# A helical minibinder against an MPN domain protein

The target was an MPN domain-containing protein from Lachnospiraceae, or possibly one domain of it. Its binding site was a mostly helical patch of hydrophobic side chains interspersed with basic ones.

Target sequence: MAKKQLQSVVELEQNRISIIRTIAVREKSYWNKAKCFCCPEDAAEFAKPLFESADKEYLVVCCLDGKSQPVSMEVVAVGMVNQCLVGMREVFKNAILSNAVSIIVFHNHPSGDSHPSSSDLEISKKLRQAGILIGIEVLDHIVLGDDEFHSIANILNWDSWKENNVII

Starting binder, 83 residues: GDDDDDDDEFRESFKLRALDLALEFLDAKDPDEVKKAFKRMKKLFKKIDPEGIKVVKKVEESYFNGKPDIKALAGFLRALIKR

Structure prediction before any mutation:
């Protein structure tokens, strides 16, 4: 209704990845209910369009339901994502208010090189620990570049993508 | 805030306060910081569930008796967040 229309207008003017937030209202024409994310590649392909026009680093949190299906996306930080303390509360705020079962965190490197920095790894370790304490699993932190990505869960050898999230 | 106690804003503020508590426990570097986090937790329970303070004190005791019960602490924080 009116809130959905107003939300779209404001977010388009802000030059952000706000179109995704707008379409995450409900039935979400963007989301595929029949599929869950089975592997880091699924998540990276899902997120790729969000960053196509990005000229800065964005940190985006994708909230998932009990079937590992995306139900919302939110831009949590713009610019330097190496400030763990600033982003941690904002990462989990929406997840808690949305009753997310799990989350995936995405960010891009405008350079096109998706290699995680040491700061990216430290943020990821803290995100994982916070998720355990709060009860909202952080499945992965995916760094997107130009037609490439890195899964920090794979780099840090988390068990997020092993057997528990997929039955085909 | 000024209107923590009224309605939907109170419940959402309460969940966010529970999140802040979780992050305080995660970031605590010494026993005094942990003590402050437990003090805040008891203050929050006083508003929402005064009977729950007894359980918080038991978790606090186990934490400081040399064998912190991280699972019990996580269980508390998760229960607060889901309210």
């Amino acid at each position: 209704m009116a809130k959905k229309q107003l939300q779209s207008v404001v977010e388009l003017e802000q030059n952000r990845i706000s179109i995704i937030r707008t379409i995450a209202v409900r039935e979400k024409s963007y989301w595929n209910k029949a599929k869950c994310f089975c592997c880091p590649e699924d998540a990276a392909e899902f997120a790729k369009p969000l960053f196509e026009s990005a000229d800065k680093e964005y940190l985006v949190v994708c909230c998932l339901d009990g079937k590992s299906q995306p139900v919302s996306m939110e831009v949590v930080a713009v610019g330097m994502v190496n400030q763990c303390l600033v982003g941690m509360r904002e990462v989990f705020k929406n997840a808690i208010l949305s009753n997310a079962v799990s989350i995936i965190v995405f960010h891009n490197h405008p350079s096109g090189d998706s290699h995680p920095s040491s700061s990216d790894l430290e943020i990821s370790k803290k995100l994982r620990q916070a998720g355990i304490l709060i009860g909202i699993e952080v499945l992965d932190h995916i760094v997107l570049g130009d037609d490439e990505f890195h899964s920090i869960a794979n780099i840090l050898n988390w068990d997020s993508w092993k057997e528990n999230n997929v039955i085909i | 805030g000024d209107d923590d106690d009224d309605d939907d804003e109170f419940r959402e503020s309460f969940k966010l306060r529970a999140l802040d508590l979780a992050l305080e426990f995660l970031d605590a570097k010494d026993p005094d910081e942990v003590k402050k986090a437990f003090k805040r937790m008891k203050k929050l329970f006083k508003k929402i569930d005064p009977e729950g303070i007894k359980v918080v004190k038991k978790v606090e005791e186990s934490y400081f008796n040399g064998k912190p019960d991280i699972k019990a602490l996580a269980g508390f924080l998760r229960a607060l967040i889901k309210r």

Binder helix 1 ran from target Ile96 and Leu97, past Phe92, Arg89 and Met88, to Lys126 and Ala130. Binder helix 4 covered target residues Ile132 to Gly135.

All structures and effects on binding described here were computed, and none was measured in a laboratory. Each mutant was made from the incumbent, the best design up to that point, and compared with it.

## The binding face of helix 1

Mutant E12R/D20E/L23Y showed a large loss in predicted affinity. In the starting binder, Glu12 lay against target Leu97, Asp20 formed a salt bridge with target Arg89, and Leu23 rested on target Met88 and Arg89. The mutant could not be placed reliably. Tyrosine may have been too bulky, but the three effects could not be separated.

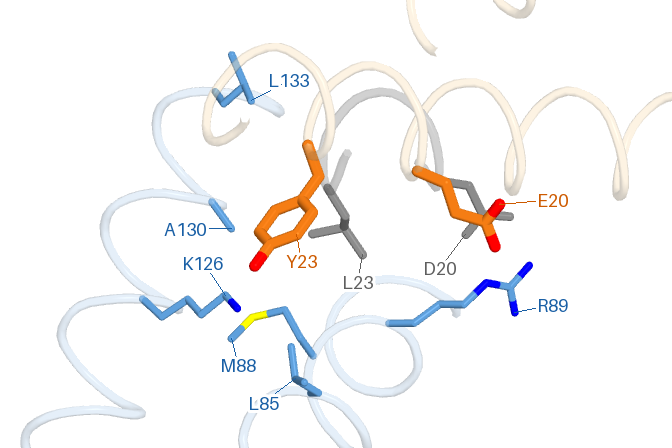
L23Y and D20E laid onto the earlier pose near target Met88 and Arg89, with old side chains gray, new ones orange and target residues blue. Throughout, dashed lines are the polar contacts of just the one model drawn; the description keeps to bonds found in a majority of the models.

Given E12F/D20S/L26F/I81V, the binder was expected to fall far short of the incumbent. Its Leu26 had touched target Gln129 and Ala130, and its Ile81 target Ile96 and Ile134. No dependable complex emerged. Serine could not have kept the salt bridge of Asp20, though the altered bulk at the other positions may have mattered as much.

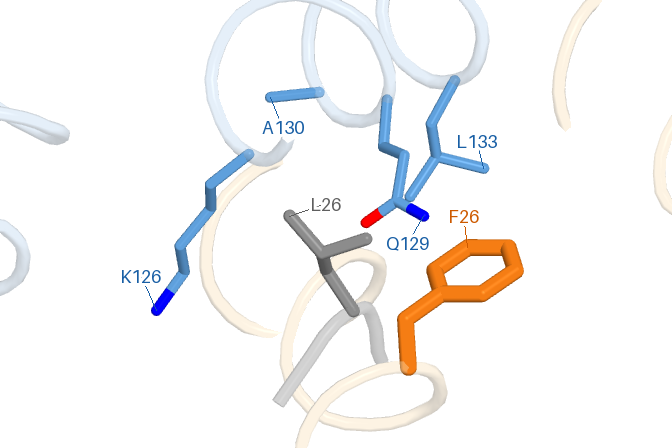
L26F laid onto the earlier pose, beside target Lys126, Gln129, Ala130 and Leu133.

L23W made predicted binding much weaker. This mutation alone left the binder without a convincing position on the target. The indole ring was probably too large for the space that leucine had filled beside target Met88 and Arg89.

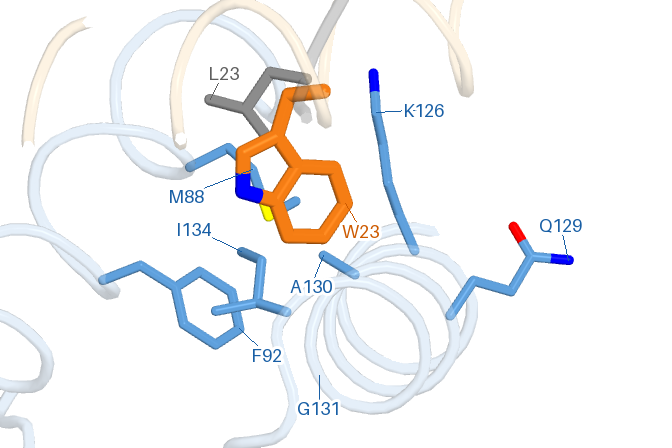
L23W superimposed on the earlier pose, among target Met88, Phe92, Ala130 and Ile134.

## Helix 4 and the neighboring face of helix 1

In the prediction, the I81Y mutant performed far worse than the incumbent. Binder Ile81 had spanned target Ile96 and Ile134, linking two hydrophobic stretches of the site. The mutant's placement was uncertain, but a long aromatic side chain with a polar tip plausibly fitted poorly between them.

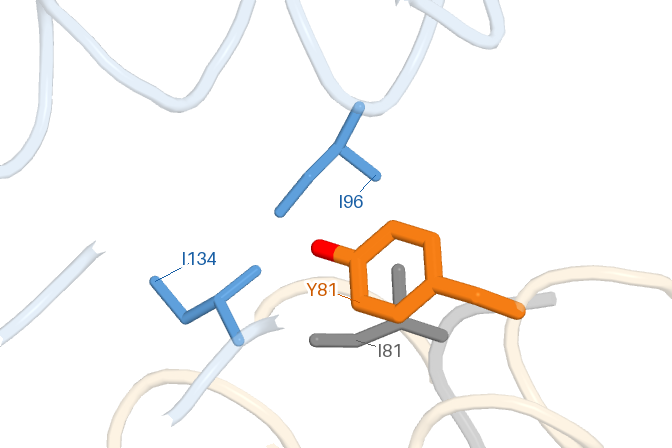
I81Y laid onto the earlier pose, with target Ile96 and Ile134.

The L19M/D27F/L77Y/R78K mutant, modelled with the target, was seemingly a weaker binder. Binder Leu19 had been central, touching target Arg89, Phe92, Lys93, Ile96 and Ile134. Asp27 had paired with target Lys126, Leu77 had leaned on target Leu133, and Arg78 had hydrogen-bonded to the backbone of target Ile132. Phenylalanine could not preserve the charge pair, but without a trustworthy complex the cause stayed open.

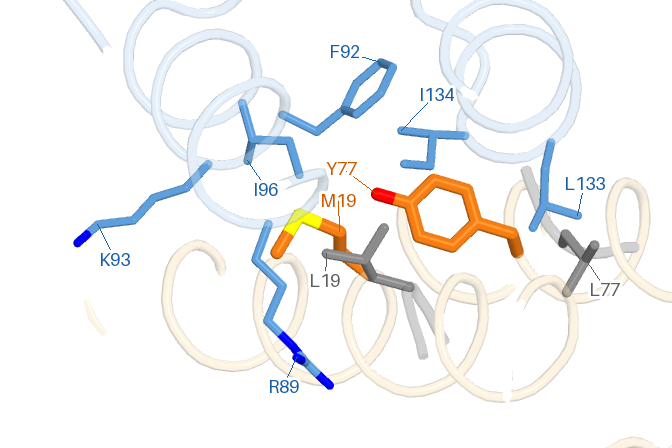
L19M and L77Y, with target Arg89, Phe92, Ile96, Leu133 and Ile134.

Mutant F25L/L26H/R78T gave a steep drop in computed affinity. Binder Phe25 had only grazed target Leu133, and the new contacts were unresolved. A polar histidine beside target Ala130, or a threonine too short to reach the target backbone, could have been responsible.

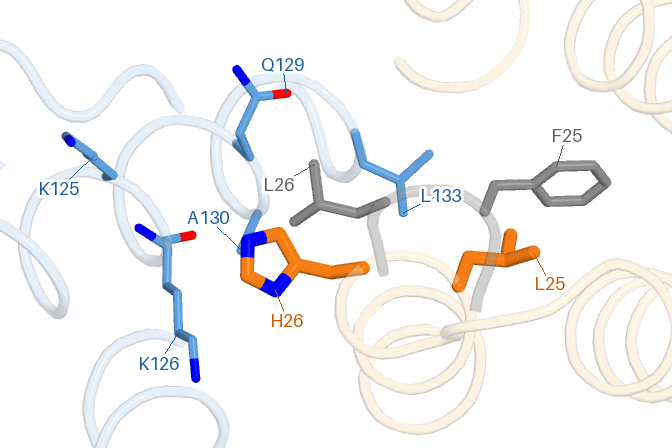
L26H and F25L, with target Lys126, Gln129, Ala130 and Leu133.

With L23F/F25L/L26A, the binder was expected to trail the incumbent by a wide margin. It found no well-defined position. Like the earlier tryptophan, phenylalanine may have crowded target Met88 and Arg89, while alanine removed most of the side chain facing target Gln129 and Ala130. Neither effect was isolated.

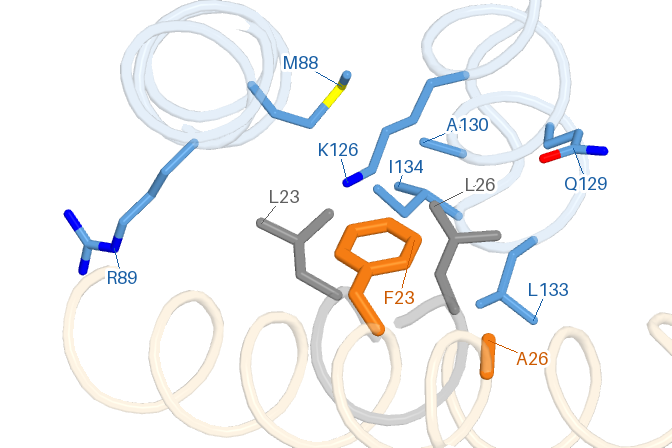
L23F and L26A overlaid on the earlier pose, near target Met88, Arg89, Gln129 and Ala130.

D4S/L23I/R78Q made predicted binding stronger, and this mutant became the incumbent. Binder residue 4, in a loop, had no lasting target contact before or after. Ile23 kept leucine's size and its contacts with target Met88 and Arg89. Gln78, like arginine, hydrogen-bonded to the backbone of target Ile132 and lay against Ile134 and Gly135, so a neutral amide apparently sufficed. These unchanged contacts did not explain the gain or single out a mutation.

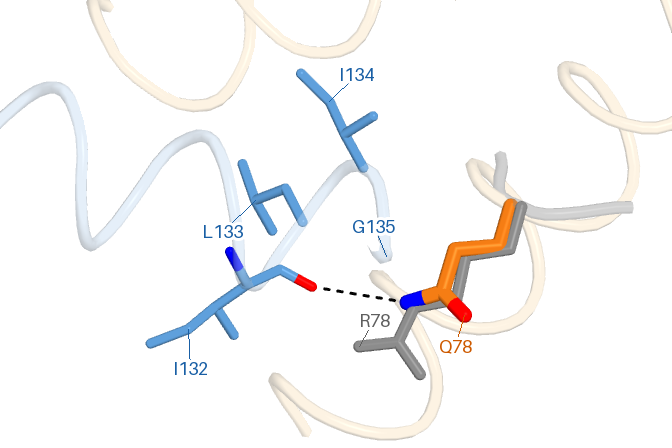
R78Q, with target Ile132, Leu133, Ile134 and Gly135.

## The flanks at target Leu97 and Leu133

The L16W mutant fared far worse in modelled binding than the new incumbent. There, binder Leu16 had touched target Arg89 and Lys93, whereas tryptophan met Lys93, Ile96 and Leu97. Binder Ile23 picked up target Leu85, but Glu12 lost target Leu97, and both Lys15 and Leu19 lost target Ile96. The large ring seemed to make its contacts by displacing its neighbors.

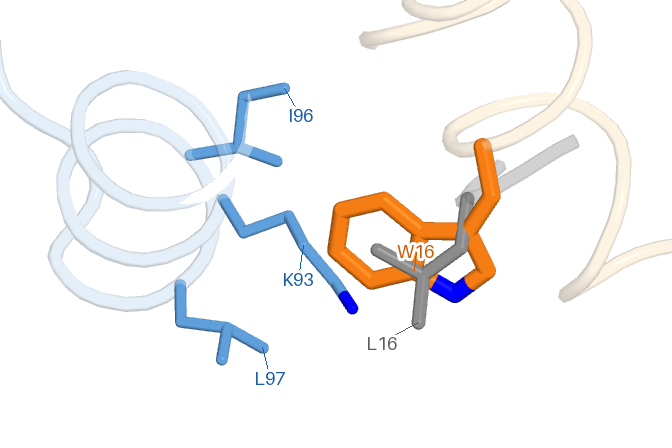
L16W near target Lys93, Ile96 and Leu97, with the old binder laid onto the new pose.

Modelled in complex, the L26F/L73F/L77E mutant appeared to bind much more weakly. All three binder leucines had bordered target Leu133, Leu73 only marginally. No reliable arrangement was found. Glutamate would have put a charge against that hydrophobic side chain, and the two rings may have added crowding.

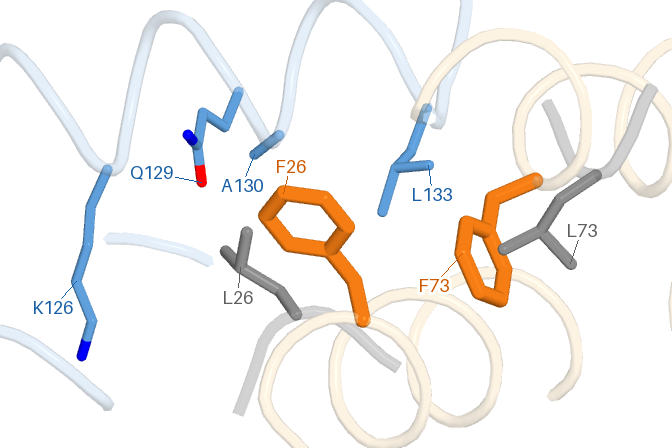
L26F and L73F laid onto the earlier pose, near target Gln129, Ala130 and Leu133.

Mutant E12R/F25W/D27N/L77P brought a large fall in predicted affinity. Its contacts could not be assigned with confidence. Asparagine removed the charge that had paired with target Lys126, and proline probably disturbed binder helix 4 where it met target Leu133. The other two mutations may also have contributed.

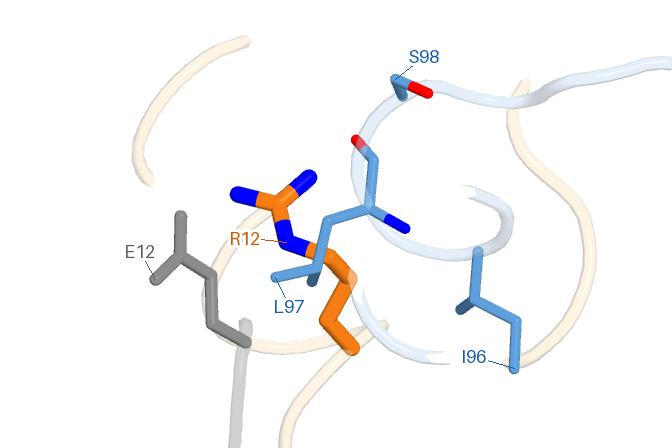
E12R superimposed on the earlier pose, beside target Ile96, Leu97 and Ser98.

Given K15A/A22L/F25K, binding was expected to fall far below that of the incumbent. Binder Lys15 had lain along target Ile96, and Ala22 against target Leu133. The mutant had no clear docking position. Alanine may have shed useful packing, leucine may have overfilled a tight spot, and losing Phe25 may have loosened the binder's own fold.

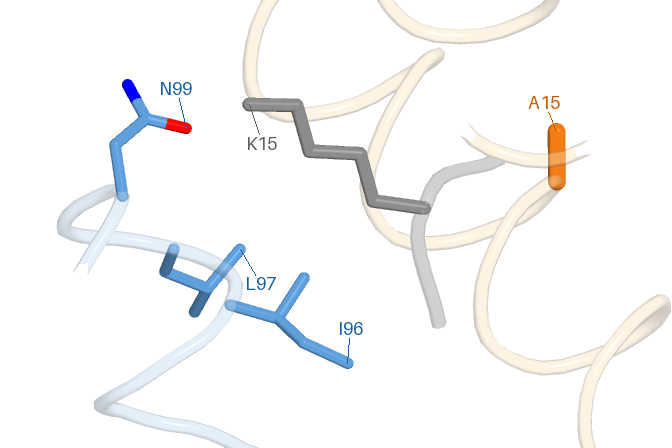
K15A overlaid on the earlier pose, with target Ile96, Leu97 and Asn99.

L26V made predicted binding much stronger, and the mutation was carried forward. In the incumbent, binder Leu26 had contacted target Gln129, Ala130 and Leu133. Valine kept the first two, gave up Leu133, and reached target Met88 and Lys126. The shorter branched side chain presumably let helix 1 settle more snugly while still offering a hydrophobic surface.

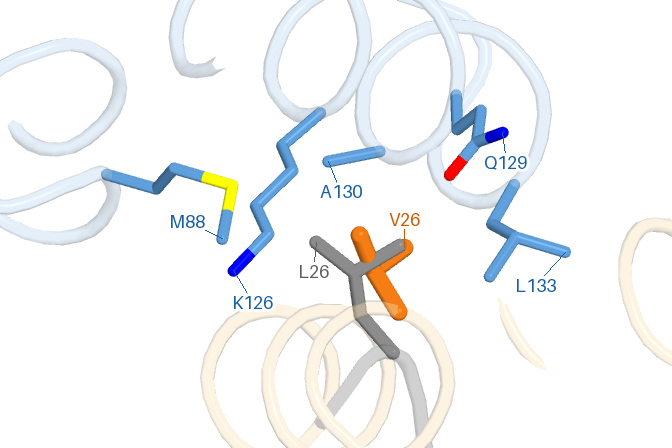
L26V, with target Met88, Lys126, Gln129, Ala130 and Leu133.

## The polar rim

The K15R/A22V/Q78E mutant performed far worse in predicted binding than the Val26 incumbent. Binder Lys15 had by then touched target Ile96 and Leu97 and hydrogen-bonded to Asn99, whereas arginine retained only Ile96. Binder Gln78 had bonded to the backbones of target Ile132 and Leu133, but glutamate merely brushed that region, plausibly because a carboxylate cannot donate a hydrogen bond to a carbonyl.

Binder Val22 added target Ala130 and Ile134 to its Leu133 contact, and Phe25 closed on target Leu133. Meanwhile, binder Leu16 moved from target Leu97 to Lys93, and Asp20 lost its packing against target Arg89. The added contacts evidently did not compensate, although no single mutation could be blamed.

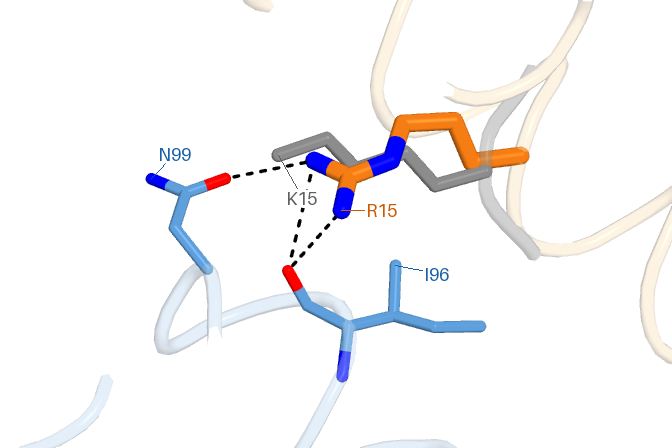
K15R near target Ile96 and Asn99, with the old binder laid onto the new pose.

The D8I/D27E/G52Q/I70T mutant, modelled with the target, was seemingly a stronger binder and replaced the incumbent. Binder Glu27 kept the salt bridge to target Lys126 and, being one methylene longer, also rested against that lysine and target Met88. Binder positions 8 and 52 had no persistent target contact, and position 70 only skimmed target Leu133 before and after. Glu27 was the visible change at the interface, but replacing a helical glycine might also have helped, so the credit remained shared.

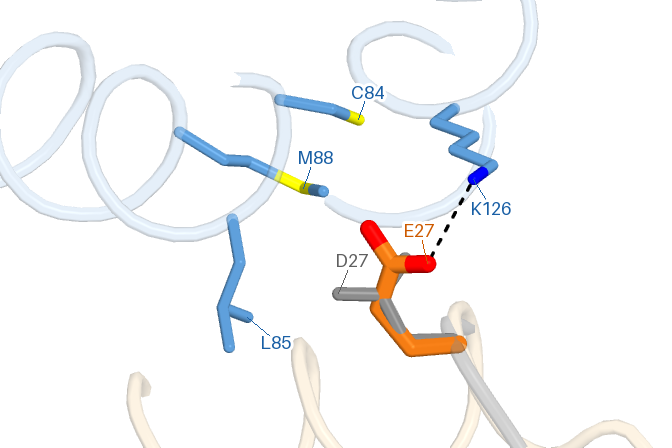
D27E, with target Cys84, Leu85, Met88 and Lys126.

## The whole interface

The D8I/D27E/G52Q/I70T mutant was the best design overall and was predicted to bind far better than the start. In all, it carried D4S/D8I/L23I/L26V/D27E/G52Q/I70T/R78Q.

Final binder: GDDSDDDIEFRESFKLRALDLAIEFVEAKDPDEVKKAFKRMKKLFKKIDPEQIKVVKKVEESYFNGKPDTKALAGFLQALIKR

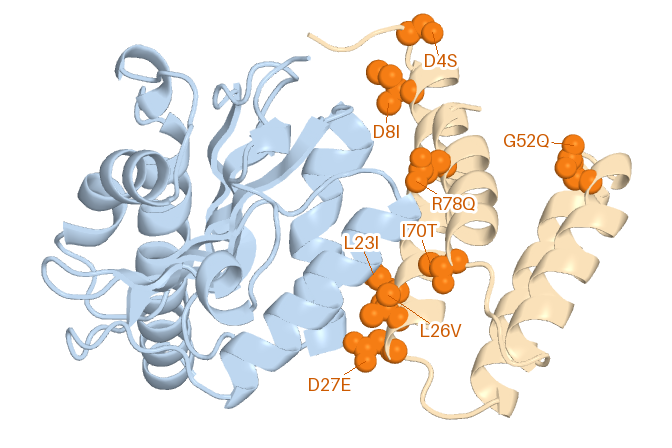
The final complex, with the target pale blue, the binder pale orange and side chains that differ from the start as orange spheres.

The predictions favored a compact aliphatic center. On binder helix 1, that meant Leu19 over target Phe92 and Ile96, Ile23 against target Met88 and Arg89, and Leu16 beside target Leu97. Val26, facing target Ala130, was the only gain traced to a single mutation. Binder Ala22, Leu73, Ala74 and Leu77 surrounded target Leu133, while Ile81 spanned target Ile96 and Ile134.

At the rim, the favored design offered acids at 20 and 27 to target Arg89 and Lys126, lysine at 15 to target Asn99, and a neutral hydrogen-bond donor at 78 to the target backbone. These preferences rested on combined mutations and were less certain.

The predictions most clearly disfavored large aromatic side chains at binder positions 16, 23 and 81. More tentatively, they argued against rings at 26, extra bulk at 22, a charge or proline at 77, and an acid at 78.